Fitting a minibinder to ribonuclease P protein component 2

The surface covered by this binder lay on ribonuclease P protein component 2 from a Candidatus Woesearchaeota archaeon, where a helix runs beside a sheet. It was a largely nonpolar patch with charged and polar groups around it, and the 71-residue binder laid its first two helices across it. All structures and binding outcomes described here were predicted by computation, and none was measured.

Target sequence: MKPLLPSLRERKRYLVYEIISNGPIQDTKTVSKTFWSAFNRYLGELGCSQAGIMILEDKYNKQNQRGVIRVNNKFVDKIIANLALIDNIDNQKTIVNTVGVSGTLKKAQGKYIAA

Starting binder sequence: MDLEERLITHLKQLVKAFKKTGFDKKIFKKELKAKVDIVLDFLKGNGHDSDEDFESIKERAKNIIEPFESD

Computed backbone of the complex, before any changes:
């Protein structure tokens, strides 16, 4: 573990989520808007800032409805829980699973999205 | 992994993440029950329509959430 001072390092994790739905969900802006609404509701503005959330919209795979969220490692479990509580995206009933969590984007994509 | 196993894994993931996050237990218990209803709707809408399959799935879901119902 590296020392926190004089430079504080936040360890990032790449969470791969999956959206289960009867119809396709292909609008990444709507997905992101839904996710941010859920995060703000459960974490508040301060919590979201501390979580270091980055939704990687350009990594969303429309065929298997999997995408990537980068988040501080200390907030991974909270993000998993928040995503799991989402039940509607784009006027469709949905389930949002976390498929896996990786330390690098390359591993997340290779292991969970390309598969 | 078939749809049933994916949906059951989802419930397990929800319970595990909640235990680690400290969400309000009564609010989470309500959300968890609502989530079970959604899981059952997906399975019914995707070819799991025999009474035997449906009751088996309900029992699996009940066992996952039972620790929160008892406290």
């Amino acid at each position: 573990m590296k020392p926190l001072l004089p430079s504080l390092r936040e360890r990032k994790r790449y969470l791969v989520y999956e959206i289960i739905s009867n119809g396709p969900i292909q609008d990444t802006k709507t997905v992101s808007k839904t996710f941010w609404s859920a995060f703000n509701r459960y974490l508040g503005e301060l919590g979201c800032s501390q979580a270091g959330i980055m939704i990687l919209e350009d990594k969303y795979n429309k065929q298997n409805q999997r995408g990537v969220i980068r988040v501080n490692n200390k907030f991974v479990d909270k993000i998993i829980a928040n995503l799991a509580l989402i039940d509607n995206i784009d006027n469709q009933k949905t389930i949002v699973n976390t498929v896996g969590v990786s330390g690098t984007l390359k591993k997340a994509q290779g292991k969970y999205i390309a598969a | 992994m078939d749809l049933e196993e994916r949906l059951i894994t989802h419930l397990k993931q929800l319970v595990k993440a909640f235990k680690k996050t400290g969400f309000d237990k009564k609010i989470f218990k309500k959300e968890l029950k609502a989530k079970v209803d959604i899981v059952l709707d997906f399975l019914k809408g995707n070819g799991h329509d025999s009474d035997e399959d449906f009751e088996s799935i309900k029992e699996r879901a009940k066992n996952i959430i039972e620790p929160f119902e008892s406290d």

The binder's first helix ran from R6, near the target's E18, to K20, near the target's D77. Its second helix placed F42 against the target's I20 and I95. Each design was made from the best so far, the incumbent, and compared with it. All substitutions were in the binder.

The first design, Q13L, K20Q and E31Q, was probably indistinguishable from the incumbent in predicted binding. L13 traded a hydrogen bond to the backbone of target T98 for nonpolar contact with I80, and Q20 gave up the salt bridge to target D77. Either these polar interactions mattered little or gains offset losses. The starting sequence remained the incumbent.

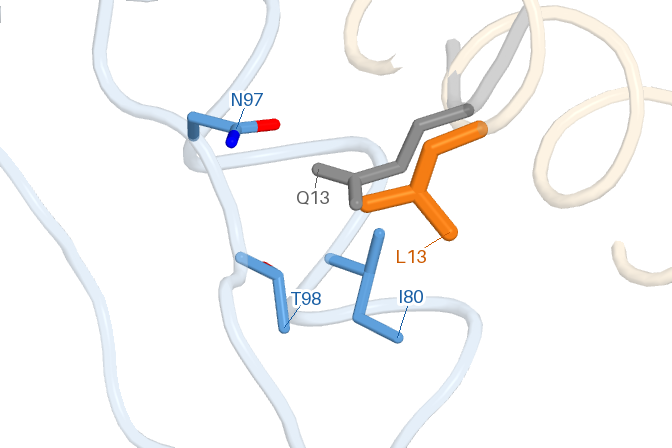
Q13L is shown beside target I80, N97 and T98, with the old side chain gray, the new one orange and target residues blue. Each close-up shows one of several predicted models, with close polar atoms joined by dashes; some don't hold up in repeat predictions, and the text doesn't count them.

With L7K, E31V and F42L, affinity was estimated to be lower than the incumbent's. F42 had spanned target I20, S21, N22, K93, T94 and I95, whereas the smaller leucine reached only S21 and I95. K7 also brought a charge beside the target's isoleucines. Either change could have been costly.

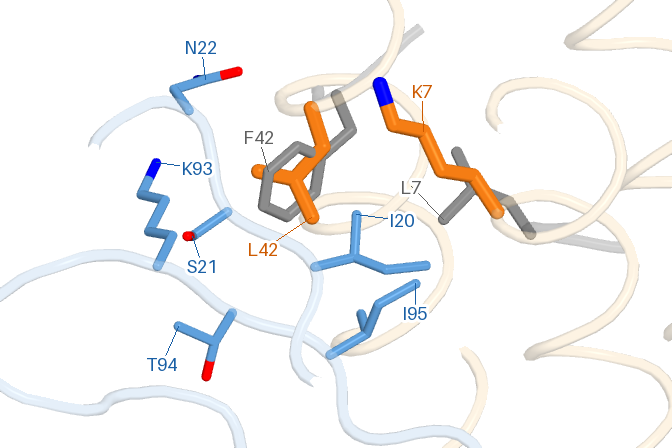
F42L and L7K are shown with target I20, S21, N22 and I95.

Against the incumbent, L14V was predicted to bind about equally well. Leucine had rested against target A84 and L85, while valine only grazed A84. A smaller nonpolar side chain seemed tolerable here.

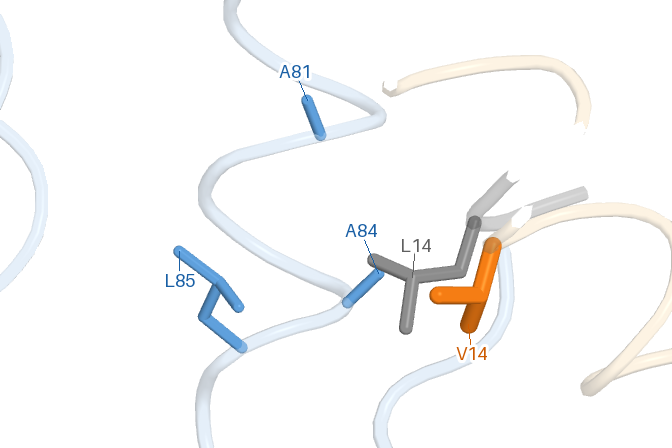
L14V is shown with target A81, A84 and L85.

K20E probably made little difference to modelled binding. It replaced the salt bridge to target D77 with a like-charge approach and added contact with A81. As with K20Q, the result suggested that this salt bridge contributed little.

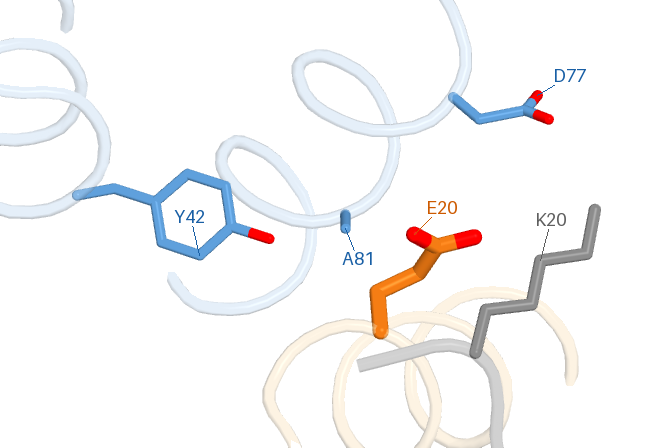
K20E is shown near target Y42, D77 and A81, with the old binder laid onto the new pose.

The estimated affinity of the R6N, H10I and E31V design fell far below the incumbent's, and no reliable binding arrangement emerged. R6 had formed a salt bridge with target E18, and H10 had hydrogen-bonded to N97. Asparagine lacks the charge for the first role and isoleucine cannot fill the second, though the combined result could not apportion blame.

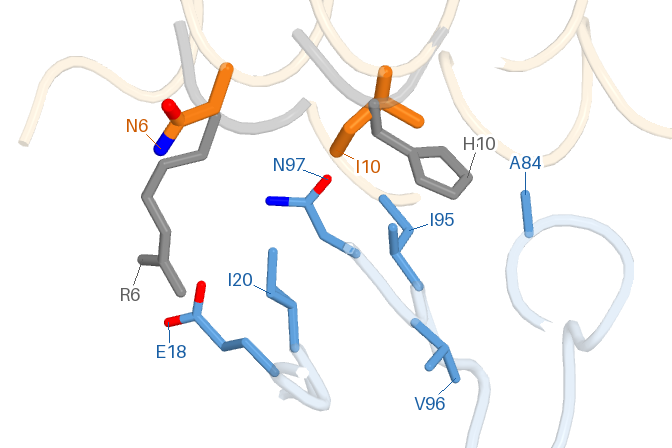
H10I and R6N are shown with target E18, I20, I95 and N97.

R6W, H10S and D41Q together were predicted to bind more weakly than the incumbent, again in an uncertain position. They removed the charges that had paired with target E18 and K93 and shortened the side chain facing N97. Any of these losses might have contributed.

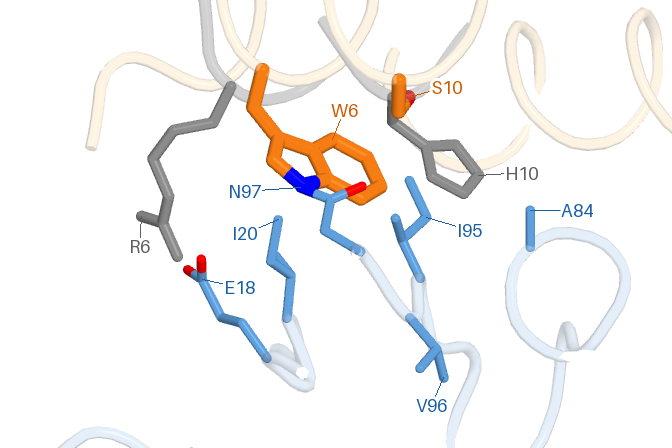
R6W and H10S are shown by target E18, I20 and N97, with the variant laid onto the earlier design's pose.

The Q13H, A17P and F42L design was probably a looser binder in the model. H13 lacked the hydrogen bond to target T98, P17 lost contact with I80, and L42 no longer reached N22 or K93. Proline also lacks the backbone NH that a helix needs, so it may have distorted the first helix.

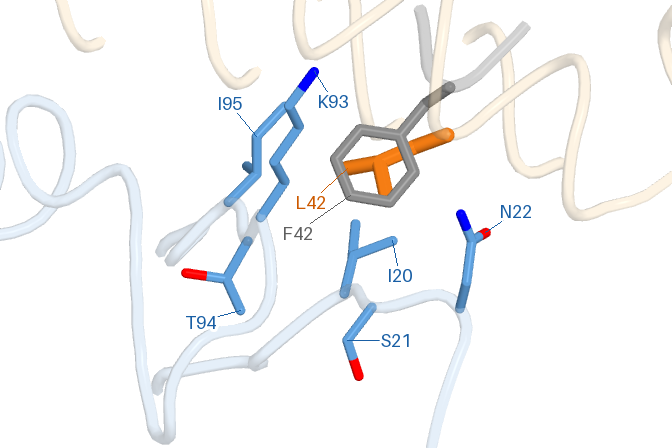
F42L is shown with target I20, N22, K93 and I95.

For L14K, A17Q and F23L, computed affinity was much lower than the incumbent's, and the binder could not be placed with confidence. The original residues had covered target I80, A81, A84 and L85. A charge at position 14 and a longer polar side chain at 17 plausibly suited this close, nonpolar fit poorly.

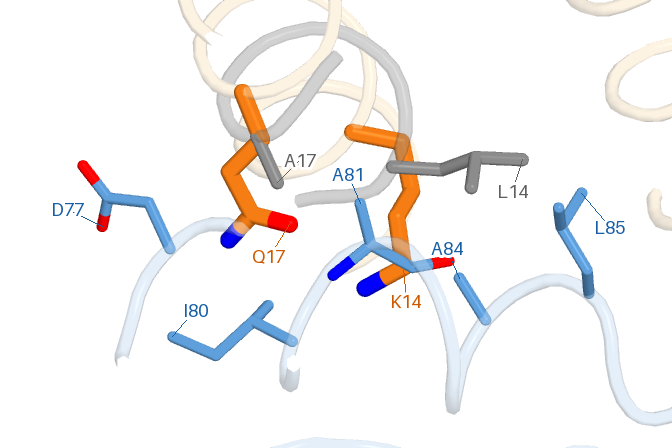
A17Q and L14K are shown with target I80, A81, A84 and L85.

L7E alone was predicted to bind more weakly than the incumbent and left the complex poorly defined. Leucine had lain against target I95. A carboxylate there would probably lose contact with water without finding a partner to compensate.

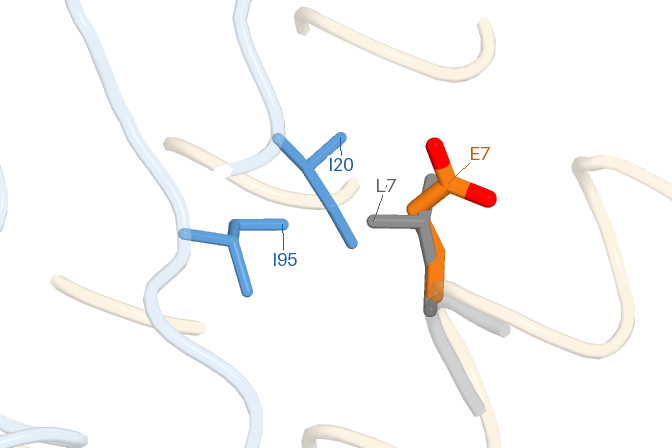
L7E is shown with target I20 and I95.

L3Q, R6M and F28V probably loosened binding in the model. M6 still touched target I20 but lost the salt bridge to E18 and the backbone hydrogen bond to N97. Neither Q3 nor V28 made steady contact with the target, although shrinking F28 might have disturbed the binder's own packing.

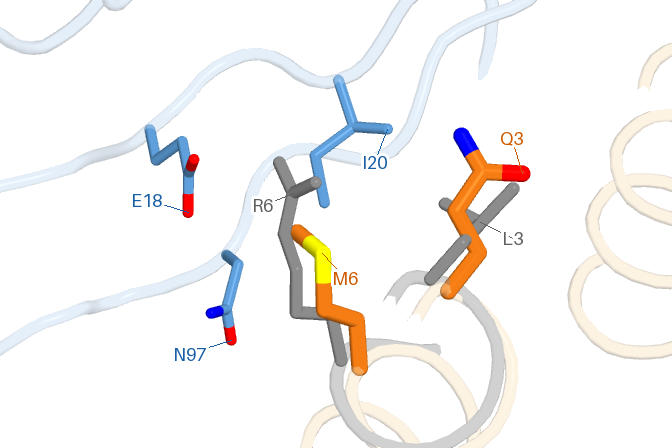
R6M and L3Q are shown with target E18, I20 and N97.

Affinity with A17E, V39K and F42R was estimated to be far lower than the incumbent's, with no dependable pose. All three substitutions introduced charge where nonpolar side chains had faced target I80, A81 or I95, a likely source of the decline.

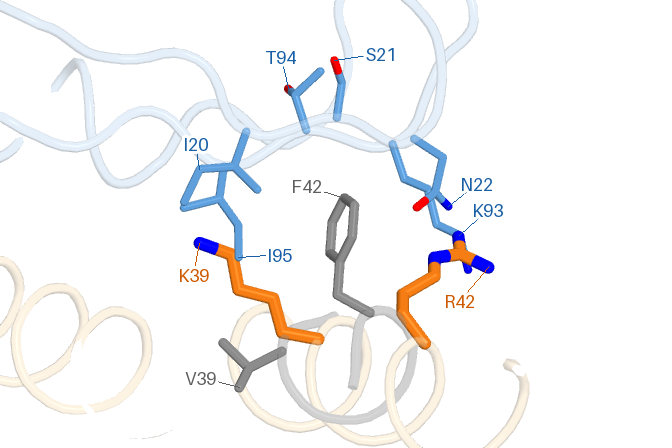
F42R and V39K are shown by target I20, T94 and I95, with the variant laid onto the earlier design's pose.

The H10N, I38N and V39N design was predicted to bind more tightly and became the incumbent. N10 kept the hydrogen bond to target N97 and added bonds to the backbone of A84 and V96. N38 exchanged nonpolar contacts for a hydrogen bond to target D87, while N39 sat more closely against I95 than valine had. Short, neutral amides can both donate and accept hydrogen bonds, which may have suited the polar groups bordering the patch. No single substitution could be credited.

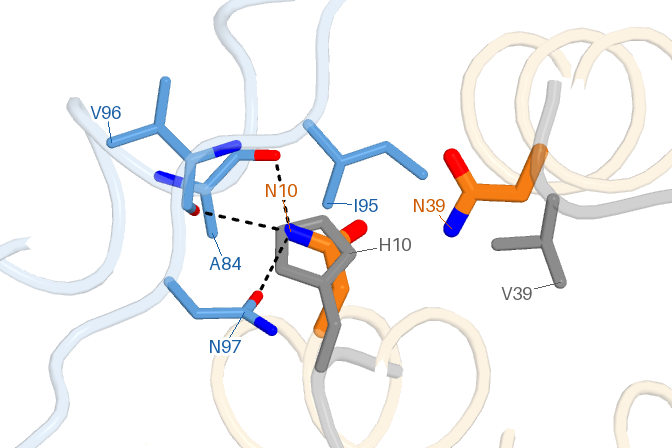
H10N and V39N are shown with target A84, I95, V96 and N97.

A17E, F28Y and N39F were probably much looser in predicted binding than this incumbent, and gave no trustworthy pose. The design again put a carboxylate where alanine had met target I80 and A81. It also added a hydroxyl to F28, which by now touched target Y42 and L85, and a bulky ring beside I95. Crowding or buried polar groups could have been responsible.

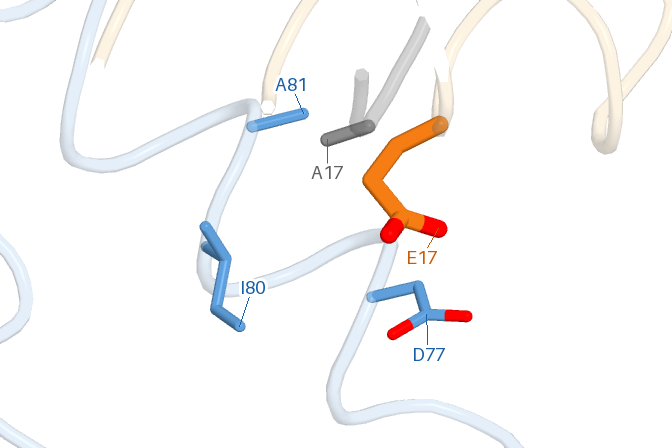
A17E is shown with target D77, I80 and A81.

With T9L, E31D and A34S, estimated affinity rose above the incumbent's, and all three were carried forward. In the incumbent, E31 had formed a salt bridge with target R41 and a hydrogen bond to Y42. The shorter D31 kept both and also touched L85, while binder F23 and I27 gained contact with target Y42. A snugger fit at this edge may have helped, but L9 and S34, which only brushed target N97 and D87 respectively, could not be ruled out.

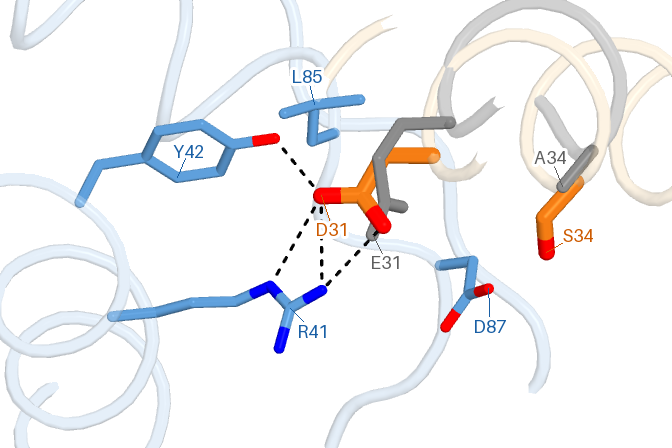
E31D and A34S are shown with target R41, Y42, L85 and D87.

Compared with the new incumbent, K20H, S34H and K35E were predicted to bind far more weakly. K35 had donated a hydrogen bond to the backbone of target I86. Glutamate lost that bond and brought negative charge close to target D87. The histidines made only glancing contacts, so the charge reversal was the likeliest cause, though it was not tested alone.

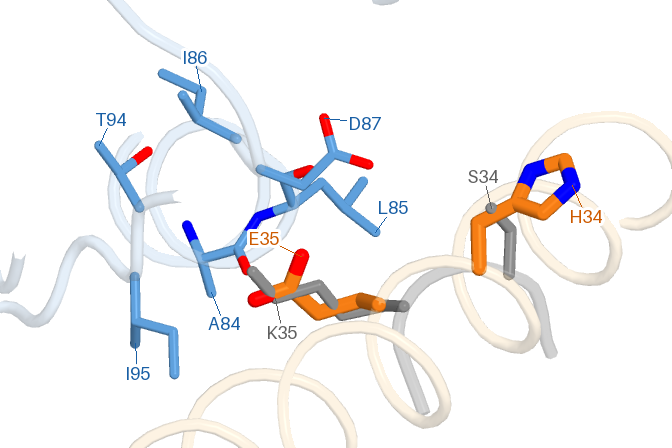
K35E and S34H are shown with target A84, L85, I86 and D87.

L7F probably tightened binding in the model, and the design became the incumbent. The ring itself made less contact with target I95 than leucine had. Elsewhere, binder K35 and N39 gained hydrogen bonds to the backbone of target A84 and T94, while N10 lost its bonds to A84 and N97, and R6 its bond to N97. The binder may have settled differently, but the contacts did not clearly explain the gain.

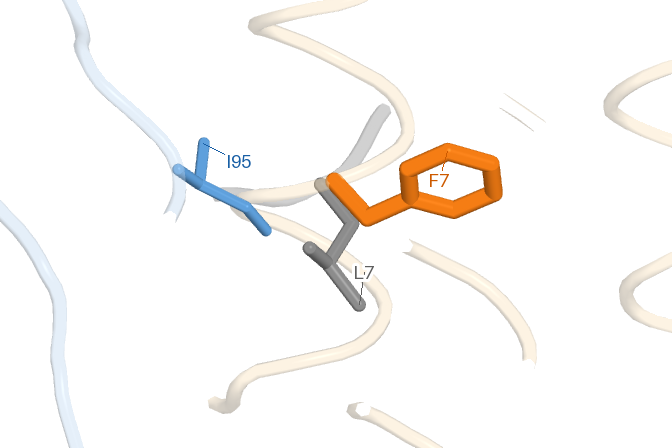
L7F is shown beside target I95.

The estimated affinity of the M1S, A61G and E69K design was far lower than the incumbent's. None of these positions held steady contact with the target before or after, and the interface even regained hydrogen bonds, so the contacts offered no explanation. Glycine may have destabilized the binder's third helix.

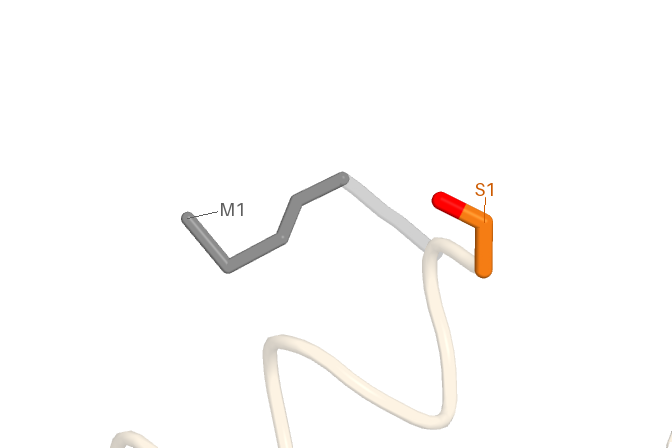
M1S is shown with the old binder laid onto the new pose and no target residue close enough to draw.

L14H, A17S and N38L were predicted to bind much more weakly than the incumbent, without a well-defined complex. The first two put polar groups against the nonpolar face of the target helix bearing A81, and the third removed the hydrogen-bonding partner of target D87. Each was a plausible liability.

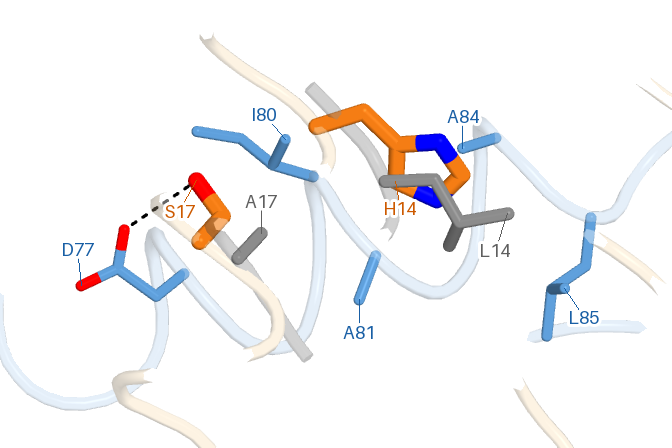
A17S and L14H are shown with target I80, A81, A84 and L85.

The best design overall carried L7F, T9L, H10N, E31D, A34S, I38N and V39N. It was predicted to bind far better than the starting binder, with a confidently modelled interface.

Final binder sequence: MDLEERFILNLKQLVKAFKKTGFDKKIFKKDLKSKVDNNLDFLKGNGHDSDEDFESIKERAKNIIEPFESD

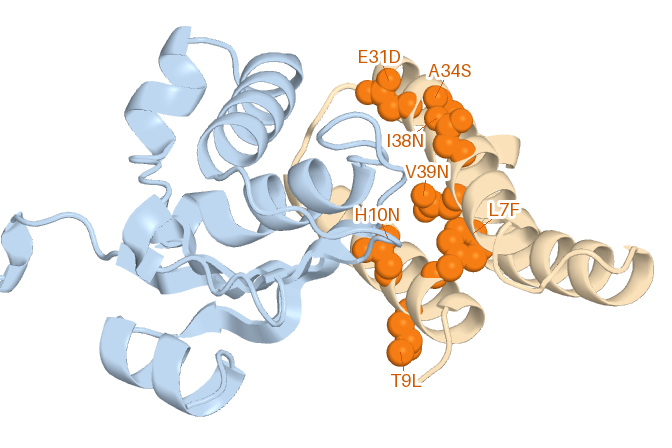
The final complex is shown with the target pale blue, the binder pale orange and the side chains that differ from the start as orange spheres.

For this target, the predictions favored a nonpolar center with well-placed polar groups around it. On the binder, that meant leucine or valine at 14 and alanine at 17 against the target helix, with phenylalanine at 42 spanning target I20 and I95. Position 7 did best with phenylalanine, and F23 and F28 covered target Y42 and L85. Around this center, the favored design had R6 paired with target E18, D31 paired with target R41, and K35 and asparagines at 10, 38 and 39 hydrogen-bonding to the target's backbone or D87. Binder position 20 tolerated either charge.

The predictions disfavored designs with charge at binder positions 7, 14, 17 or 42, an acid at 35, a replacement for R6, or proline or glycine within a helix. Apart from L7E, these warnings came from combined substitutions, so they applied less certainly to any one residue.